Antibody substitutions against a Streptomyces CdiI immunity protein

The target is a CdiI immunity protein domain-containing protein from an unclassified Streptomyces: MNPHVRNFFRVYLDLERGYENTGYLRPTLLSCKDSYVDLIRTGFEQIMSDTDFGPAEYEGLTDIEFPDKETLDAYLQDMYDYLFGDAPEQPMPPGQPESPDHLLHRRTPA

The starting binder is an antibody Fv: VH: QVQLQESGPELVKPGASVKISCKASGYTFTIFSMSWVKQSNGKSLEWIGIILPRNGRANYNQKFKGKATLTVDQASSTAYMQLNSLTSEDSAVYYCVRGQSLLFERFYWGQGTTLTVSS VL: DIVLTQSPSSIYASLGERVTLTCKASQDIYRLLNWFQQKPGKSPKTLIYRASKLADGVPSRFSGGGSGQDYSLTISSLEFEDIGIYYCLQNFDHPYTFGGGTRLEIK

The two are predicted to dock like this:
Amino acid sequence: MNPHVRNFFRVYLDLERGYENTGYLRPTLLSCKDSYVDLIRTGFEQIMSDTDFGPAEYEGLTDIEFPDKETLDAYLQDMYDYLFGDAPEQPMPPGQPESPDHLLHRRTPA
Amino acid sequence: QVQLQESGPELVKPGASVKISCKASGYTFTIFSMSWVKQSNGKSLEWIGIILPRNGRANYNQKFKGKATLTVDQASSTAYMQLNSLTSEDSAVYYCVRGQSLLFERFYWGQGTTLTVSS
Amino acid sequence: DIVLTQSPSSIYASLGERVTLTCKASQDIYRLLNWFQQKPGKSPKTLIYRASKLADGVPSRFSGGGSGQDYSLTISSLEFEDIGIYYCLQNFDHPYTFGGGTRLEIK
């Protein structure tokens, strides 16, 4: 894994930052040089196509626990669509509130 | 080849609702966003909103919240826009627009649907 | 919302002339700017994405540039088929917004 891609996950998607829904992650990334943005994009694509990249590997980068590979892959796809596509909302990892009216019922500990 | 086929022209009365369709072909429907754009007076362009066919989530320009509702049918590769409580200000050409994918693809535009709201 | 201001509103130019259109954003949009051409009676067609990248099938006489708030579209040698309205669109932040358009006519 490229050190810049590893650092992106550790700094911006980790336990401290990964649950922030401020809407600033996409603007912050896209304000960087095109070469850096393209590097992070291709790194996401490589991780998302890696059949051996699962919750243990992701937790090693971010300290965020996912219950299974299917849930992790769905989150990574949603994050990719937010960062590099047209999706307007940043996805949330498991165990964080999305809205007040669904807060207590959306996530159950496995 | 990518094609976006919109439904035909609509003539409707004030206060009615209309549902415009956009049938996509030539690509995998679920991997690209679909947006809708209003063209007024043959010139002014406004982005109405965007829907992600993969999960059905939509986001709207605040100006069009309550006016427009975006939906998709994955089985038929068709996006829909419903416009409610029509007034003469809703008379325009409406385009569906396939967004950018993961790999530097351009926006693709439907042929447009002319909506005329007349009393 | 991010406001895009296009200028001039109209251009009257001769065949073979170099033509430059501008699009000014109300804030930095980090080169997330698209240019579209709309020929009379047709739907818009993408020319440029990400400020300077030419879409497939677009003639090489079209080019885009700029950064920050200031962007431009250049036609190196105007041809008759280039008549129409040109729009810029920012896809940096939601809602996406268009400029008011520049009408291009042949003298």

The site spans target helix residues from Tyr24 to Glu45 and from Gln77 to Phe84, plus the loop from Gly85 to Glu89. Numbering runs sequentially along each chain. All structures and outcomes here are computed, not measured. Each variant is made from, and compared with, the incumbent, the best design so far.

Should I expect heavy-chain I31S/S101R/F104Y with light-chain F92Y to change binding?

Prediction: Yes, for the better, and this variant becomes the incumbent. Heavy-chain Arg101 packs on target Tyr80, where serine only grazed Phe84. Heavy-chain Tyr104 keeps target Arg41 but loses Asp38, position 31 stays unengaged, and light-chain Tyr92 preserves the contacts with target Arg26 and Pro27. Arginine's reach may help, but no substitution is isolated.

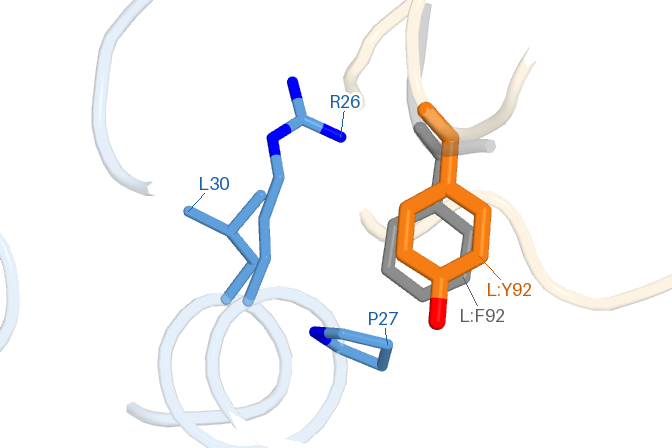
Light-chain F92Y beside target Arg26, Pro27 and Leu30, with the old side chain gray, the new one orange and the target's residues blue. Only one of the repeated predictions is pictured each time, with dashes for its possible hydrogen bonds; the description keeps to bonds found in a majority of the models.

How does heavy-chain L102I with light-chain L32V/N91H/Y96L affect recognition?

Prediction: Recognition suffers. Heavy-chain Ile102 gains packing on target Leu30 and Phe84, and light-chain Val32 still meets Leu30. Light-chain His91 adds a hydrogen bond to target Asp86, but Leu96 gives up tyrosine's hydrogen bond and packing there, a loss that may outweigh the gains.

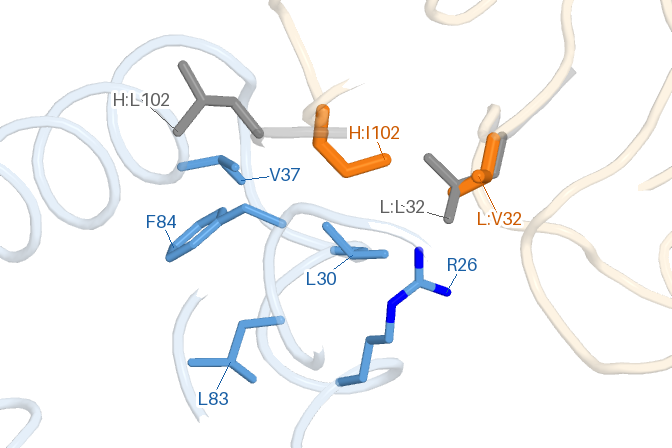
Heavy-chain L102I and light-chain L32V near target Leu30 and Phe84, with the old binder overlaid on the new pose.

How would you characterise the impact of heavy-chain I50E/R54L on the bound state?

Prediction: It is greatly destabilised, and no reliable pose emerges. Heavy-chain Ile50 lay against target Asp86, while Arg54 packed on target Gln77 and formed salt bridges with Asp78 and Asp81. Adding negative charge and removing positive charge both plausibly suit this acidic surface poorly.

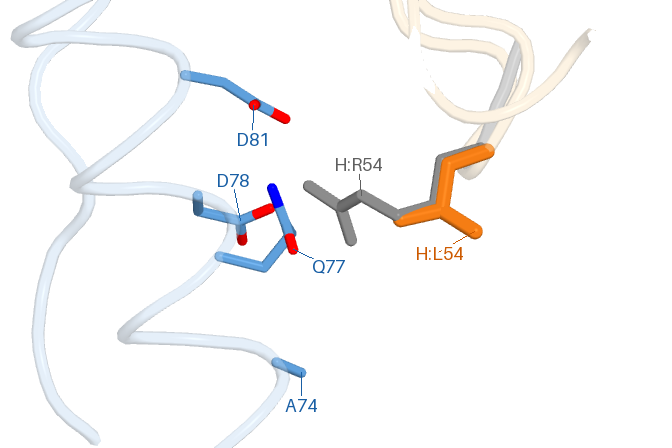
Heavy-chain R54L near target Gln77, Asp78 and Asp81, with the variant overlaid on the earlier pose.

Will light-chain H94Y leave binding intact, or change it?

Prediction: It changes for the worse. Tyrosine keeps histidine's hydrogen bond to the target's Asp86 backbone and its packing on Pro88, and adds packing on Asp86 and Ala87. These contacts do not explain the decline.

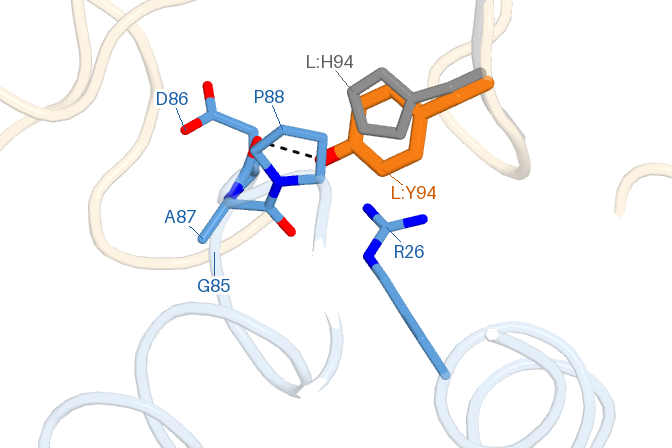
Light-chain H94Y beside target Asp86, Ala87 and Pro88, with the old binder overlaid on the new pose.

Could you help me understand what heavy-chain L103P does to recognition?

Prediction: Recognition improves, making this the incumbent. Leucine in this CDR-H3 position had no steady contact, whereas proline packs on target Asp34, Val37 and Asp38. Heavy-chain Arg101 gains a salt bridge to target Glu45 and packs on the like-charged Arg41, while light-chain Tyr30 and Arg31 lose contacts. Proline restricts the backbone and may hold the loop in a shape that fits the helix.

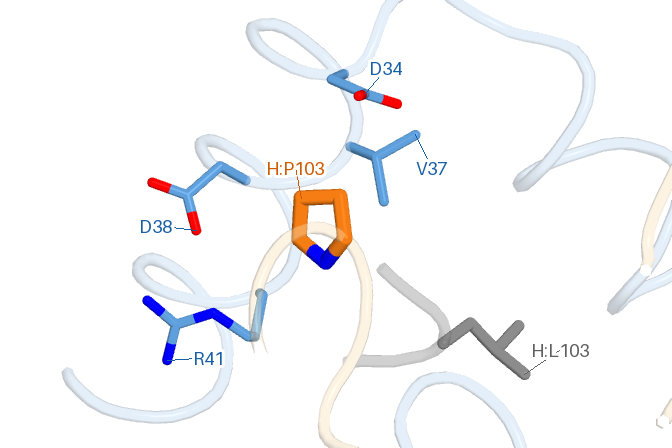
Heavy-chain L103P beside target Asp34, Val37, Asp38 and Arg41, with the old binder overlaid on the new pose.

What is the impact of heavy-chain L52V/Y104N with light-chain N91F/Y96N on the bound state?

Prediction: Its stability is about the same, so the incumbent stays. Heavy-chain Asn104 loses packing on target Asp34 and Asp38, light-chain Phe91 loses the backbone hydrogen bond to target Arg26, and Asn96 lets go of target Asp86. The pose shifts, however, and heavy-chain Val52, Ile50 and Asn59 engage target Ala87, Pro88 and Glu89 respectively, perhaps compensating.

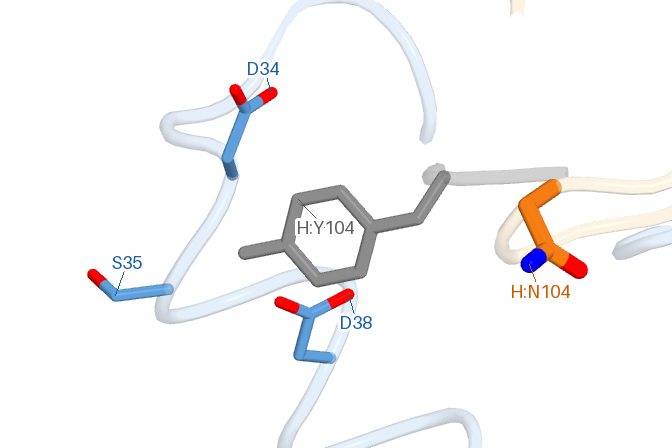
Heavy-chain Y104N near target Asp34, Ser35 and Asp38.

Should I expect heavy-chain R54E to change binding?

Prediction: Yes, greatly for the worse. The salt bridges to target Asp78 and Asp81 and the packing on Gln77 disappear, leaving glutamate near the like-charged Asp81. Heavy-chain Gln100 also loses a hydrogen bond to target Asp86. This lone substitution suggests that the acidic patch needs a positive partner.

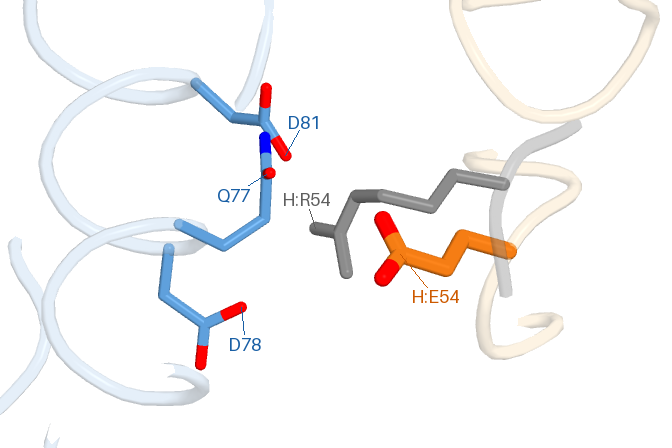
Heavy-chain R54E near target Gln77, Asp78 and Asp81.

How well is the target recognised after heavy-chain P103Y/Y104H?

Prediction: Recognition suffers badly. Heavy-chain Tyr103 hydrogen-bonds to target Asp38 and packs on Arg41, but proline's packing is gone and His104 makes no steady contact. The preceding change at position 104 also lost contact, without an overall penalty, so proline's removal is the likelier cause.

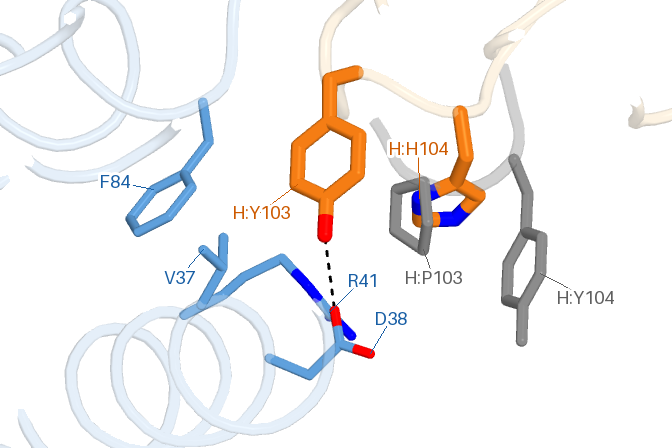
Heavy-chain P103Y/Y104H near target Val37, Asp38 and Arg41, with the old binder overlaid on the new pose.

How would you describe the bound state with heavy-chain Y104E and light-chain L32F?

Prediction: It is essentially unaltered, and neither substitution is kept. Light-chain Phe32 packs on target Leu30 as leucine did. Heavy-chain Glu104 loses tyrosine's packing, and Arg101 parts from target Arg41 and Glu45, suggesting that these contacts are dispensable.

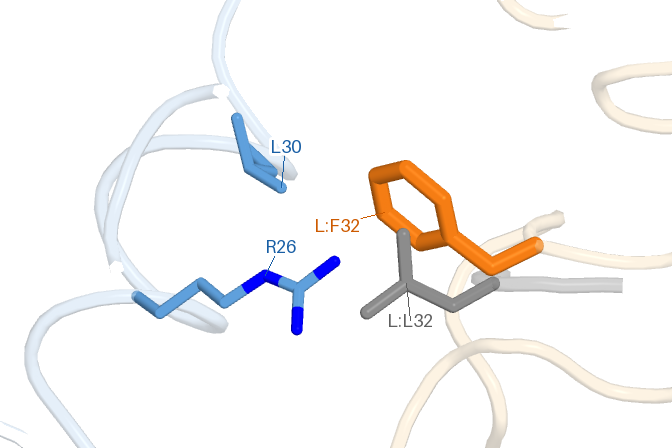
Light-chain L32F beside target Arg26 and Leu30.

Does heavy-chain I50K/R54H/P103E with light-chain Y96A leave binding intact?

Prediction: No, it becomes far worse, with no dependable pose. The substitutions remove arginine's salt bridges, proline's packing, and the isoleucine and tyrosine that met target Asp86. Glutamate might also be repelled by target Asp34 and Asp38, but these effects cannot be separated.

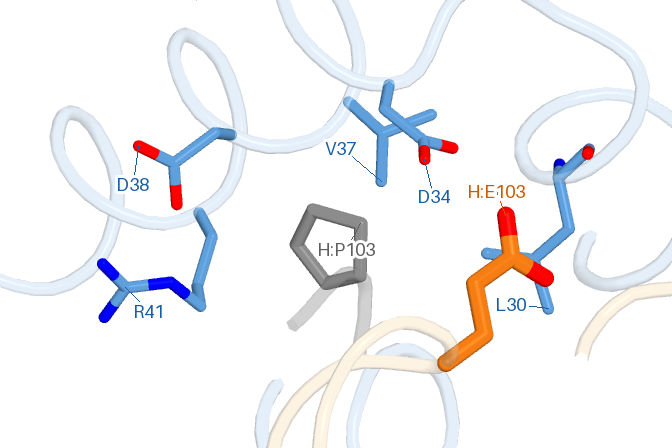
Heavy-chain P103E near target Asp34, Val37 and Asp38, with the variant overlaid on the earlier pose.

I wonder how heavy-chain R54T/R57A with light-chain Y30F/Y96L affects recognition?

Prediction: Recognition suffers greatly, and the pose shifts. Neither heavy-chain replacement holds the acidic patch, where Arg57 had also formed a salt bridge with target Asp78, and light-chain Leu96 loses target Asp86. Light-chain Phe30 adds packing on target Tyr24 alongside Pro27, apparently too little to offset the lost polar contacts.

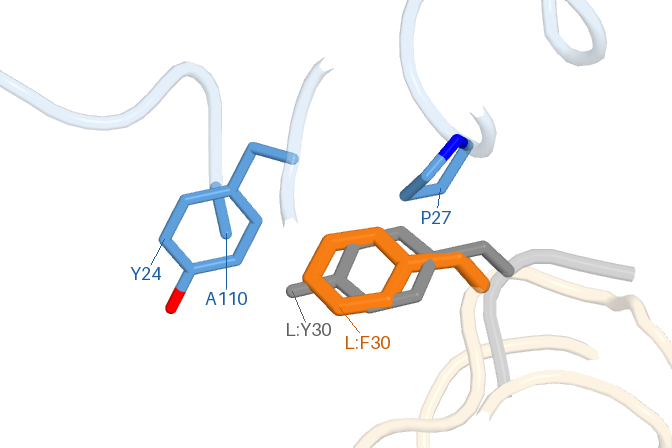
Light-chain Y30F beside target Tyr24 and Pro27.

What does light-chain K53H/Y96H do to the bound state?

Prediction: It is destabilised. Light-chain His53 offers target Asp34 a hydrogen bond in place of lysine's salt bridge, and His96 only brushes target Asp86. Histidine is shorter than either original and mostly uncharged, so either substitution could be responsible.

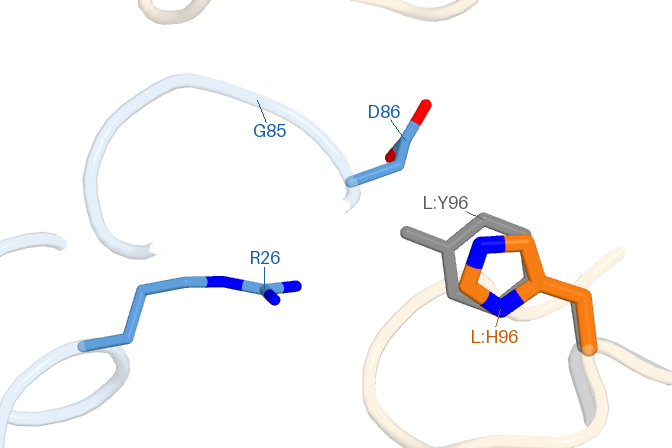
Light-chain Y96H near target Arg26, Gly85 and Asp86.

Should I expect heavy-chain R57K to preserve binding, or change it?

Prediction: It stays about intact, and the incumbent remains. Lysine keeps the charge but loses the salt bridge to target Asp78, and heavy-chain Arg101 loses its bridge to target Glu45. Neither seems essential, perhaps because heavy-chain Arg54 still serves the acidic patch.

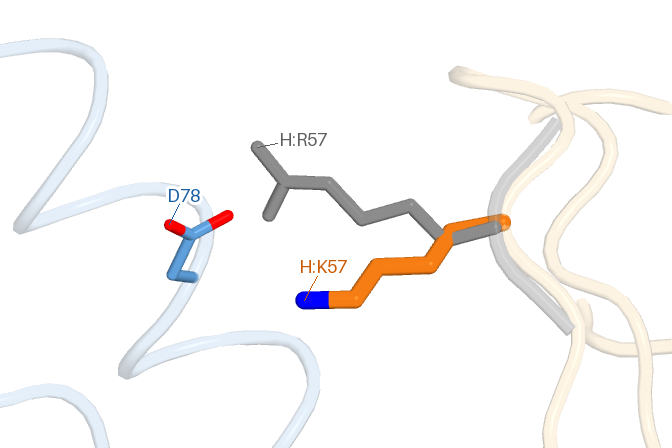
Heavy-chain R57K near target Asp78.

How does recognition respond to heavy-chain R54N with light-chain L32V?

Prediction: It suffers severely. Short, neutral Asn54 on the heavy chain scarcely reaches target Asp81, and light-chain Val32 only skims target Leu30. Both may contribute, although every variant lacking heavy-chain Arg54 is predicted to bind far worse.

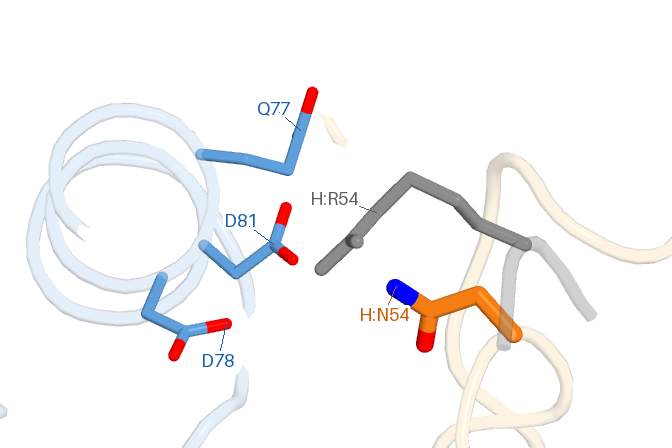
Heavy-chain R54N near target Gln77, Asp78 and Asp81.

How would you characterise the impact of heavy-chain N59W with light-chain Y92F on the bound state?

Prediction: It is stabilised, and this variant becomes the incumbent. Heavy-chain Trp59 extends asparagine's packing on target Pro88 to Glu89, while light-chain Phe92, the starting residue restored, covers target Tyr24 as well as Pro27. Heavy-chain Arg101 trades target Arg41 and Glu45 for a hydrogen bond to Tyr80. Broader aromatic packing plausibly helps, though the credit cannot be divided.

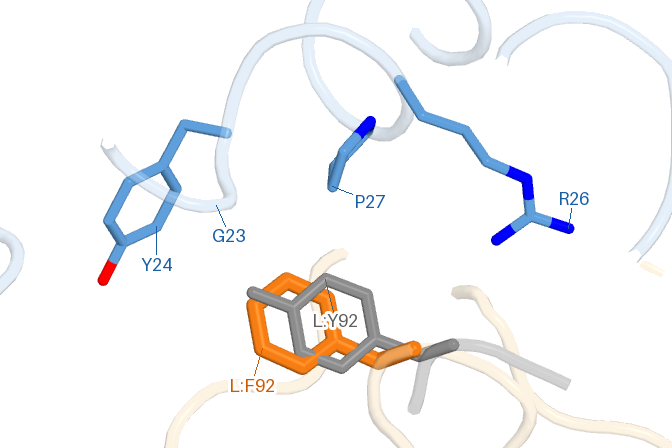
Light-chain Y92F beside target Tyr24, Arg26 and Pro27.

The best design carries heavy-chain I31S/N59W/S101R/L103P/F104Y and the original light chain. It is predicted to bind far better than the start, with a confidently modelled interface: VH: QVQLQESGPELVKPGASVKISCKASGYTFTSFSMSWVKQSNGKSLEWIGIILPRNGRAWYNQKFKGKATLTVDQASSTAYMQLNSLTSEDSAVYYCVRGQRLPYERFYWGQGTTLTVSS VL: DIVLTQSPSSIYASLGERVTLTCKASQDIYRLLNWFQQKPGKSPKTLIYRASKLADGVPSRFSGGGSGQDYSLTISSLEFEDIGIYYCLQNFDHPYTFGGGTRLEIK

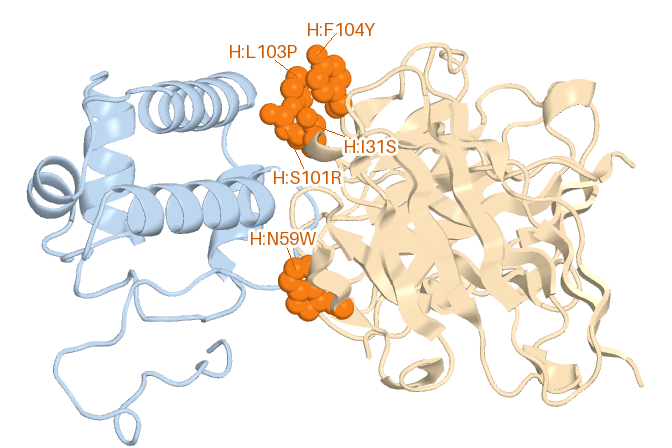
The final complex, with the target pale blue, the binder pale orange and side chains differing from the start as orange spheres.

The predictions favor arginine at heavy-chain 54, facing target Asp78 and Asp81, and proline at heavy-chain 103, against the helix bearing target Arg41. Target Asp86 is held by hydrogen bonds from heavy-chain Ser33 and Gln100 and light-chain His94 and Tyr96. Tyrosine looks the safest choice at light-chain 96, although one combination tolerates its loss. Light-chain Arg50 and Lys53 supply positive charge to target Asp34.

Around these, the predictions favor aromatic packing from heavy-chain Trp59 on target Pro88 and light-chain Phe92 on target Tyr24 and Pro27, with light-chain Leu32 and heavy-chain Leu102 covering target Leu30. Heavy-chain 57 and 104 appear more tolerant. The changes to avoid are neutral or acidic residues at heavy-chain 54, replacing heavy-chain Pro103, and tyrosine at light-chain 94, where extra contacts come with weaker predicted binding.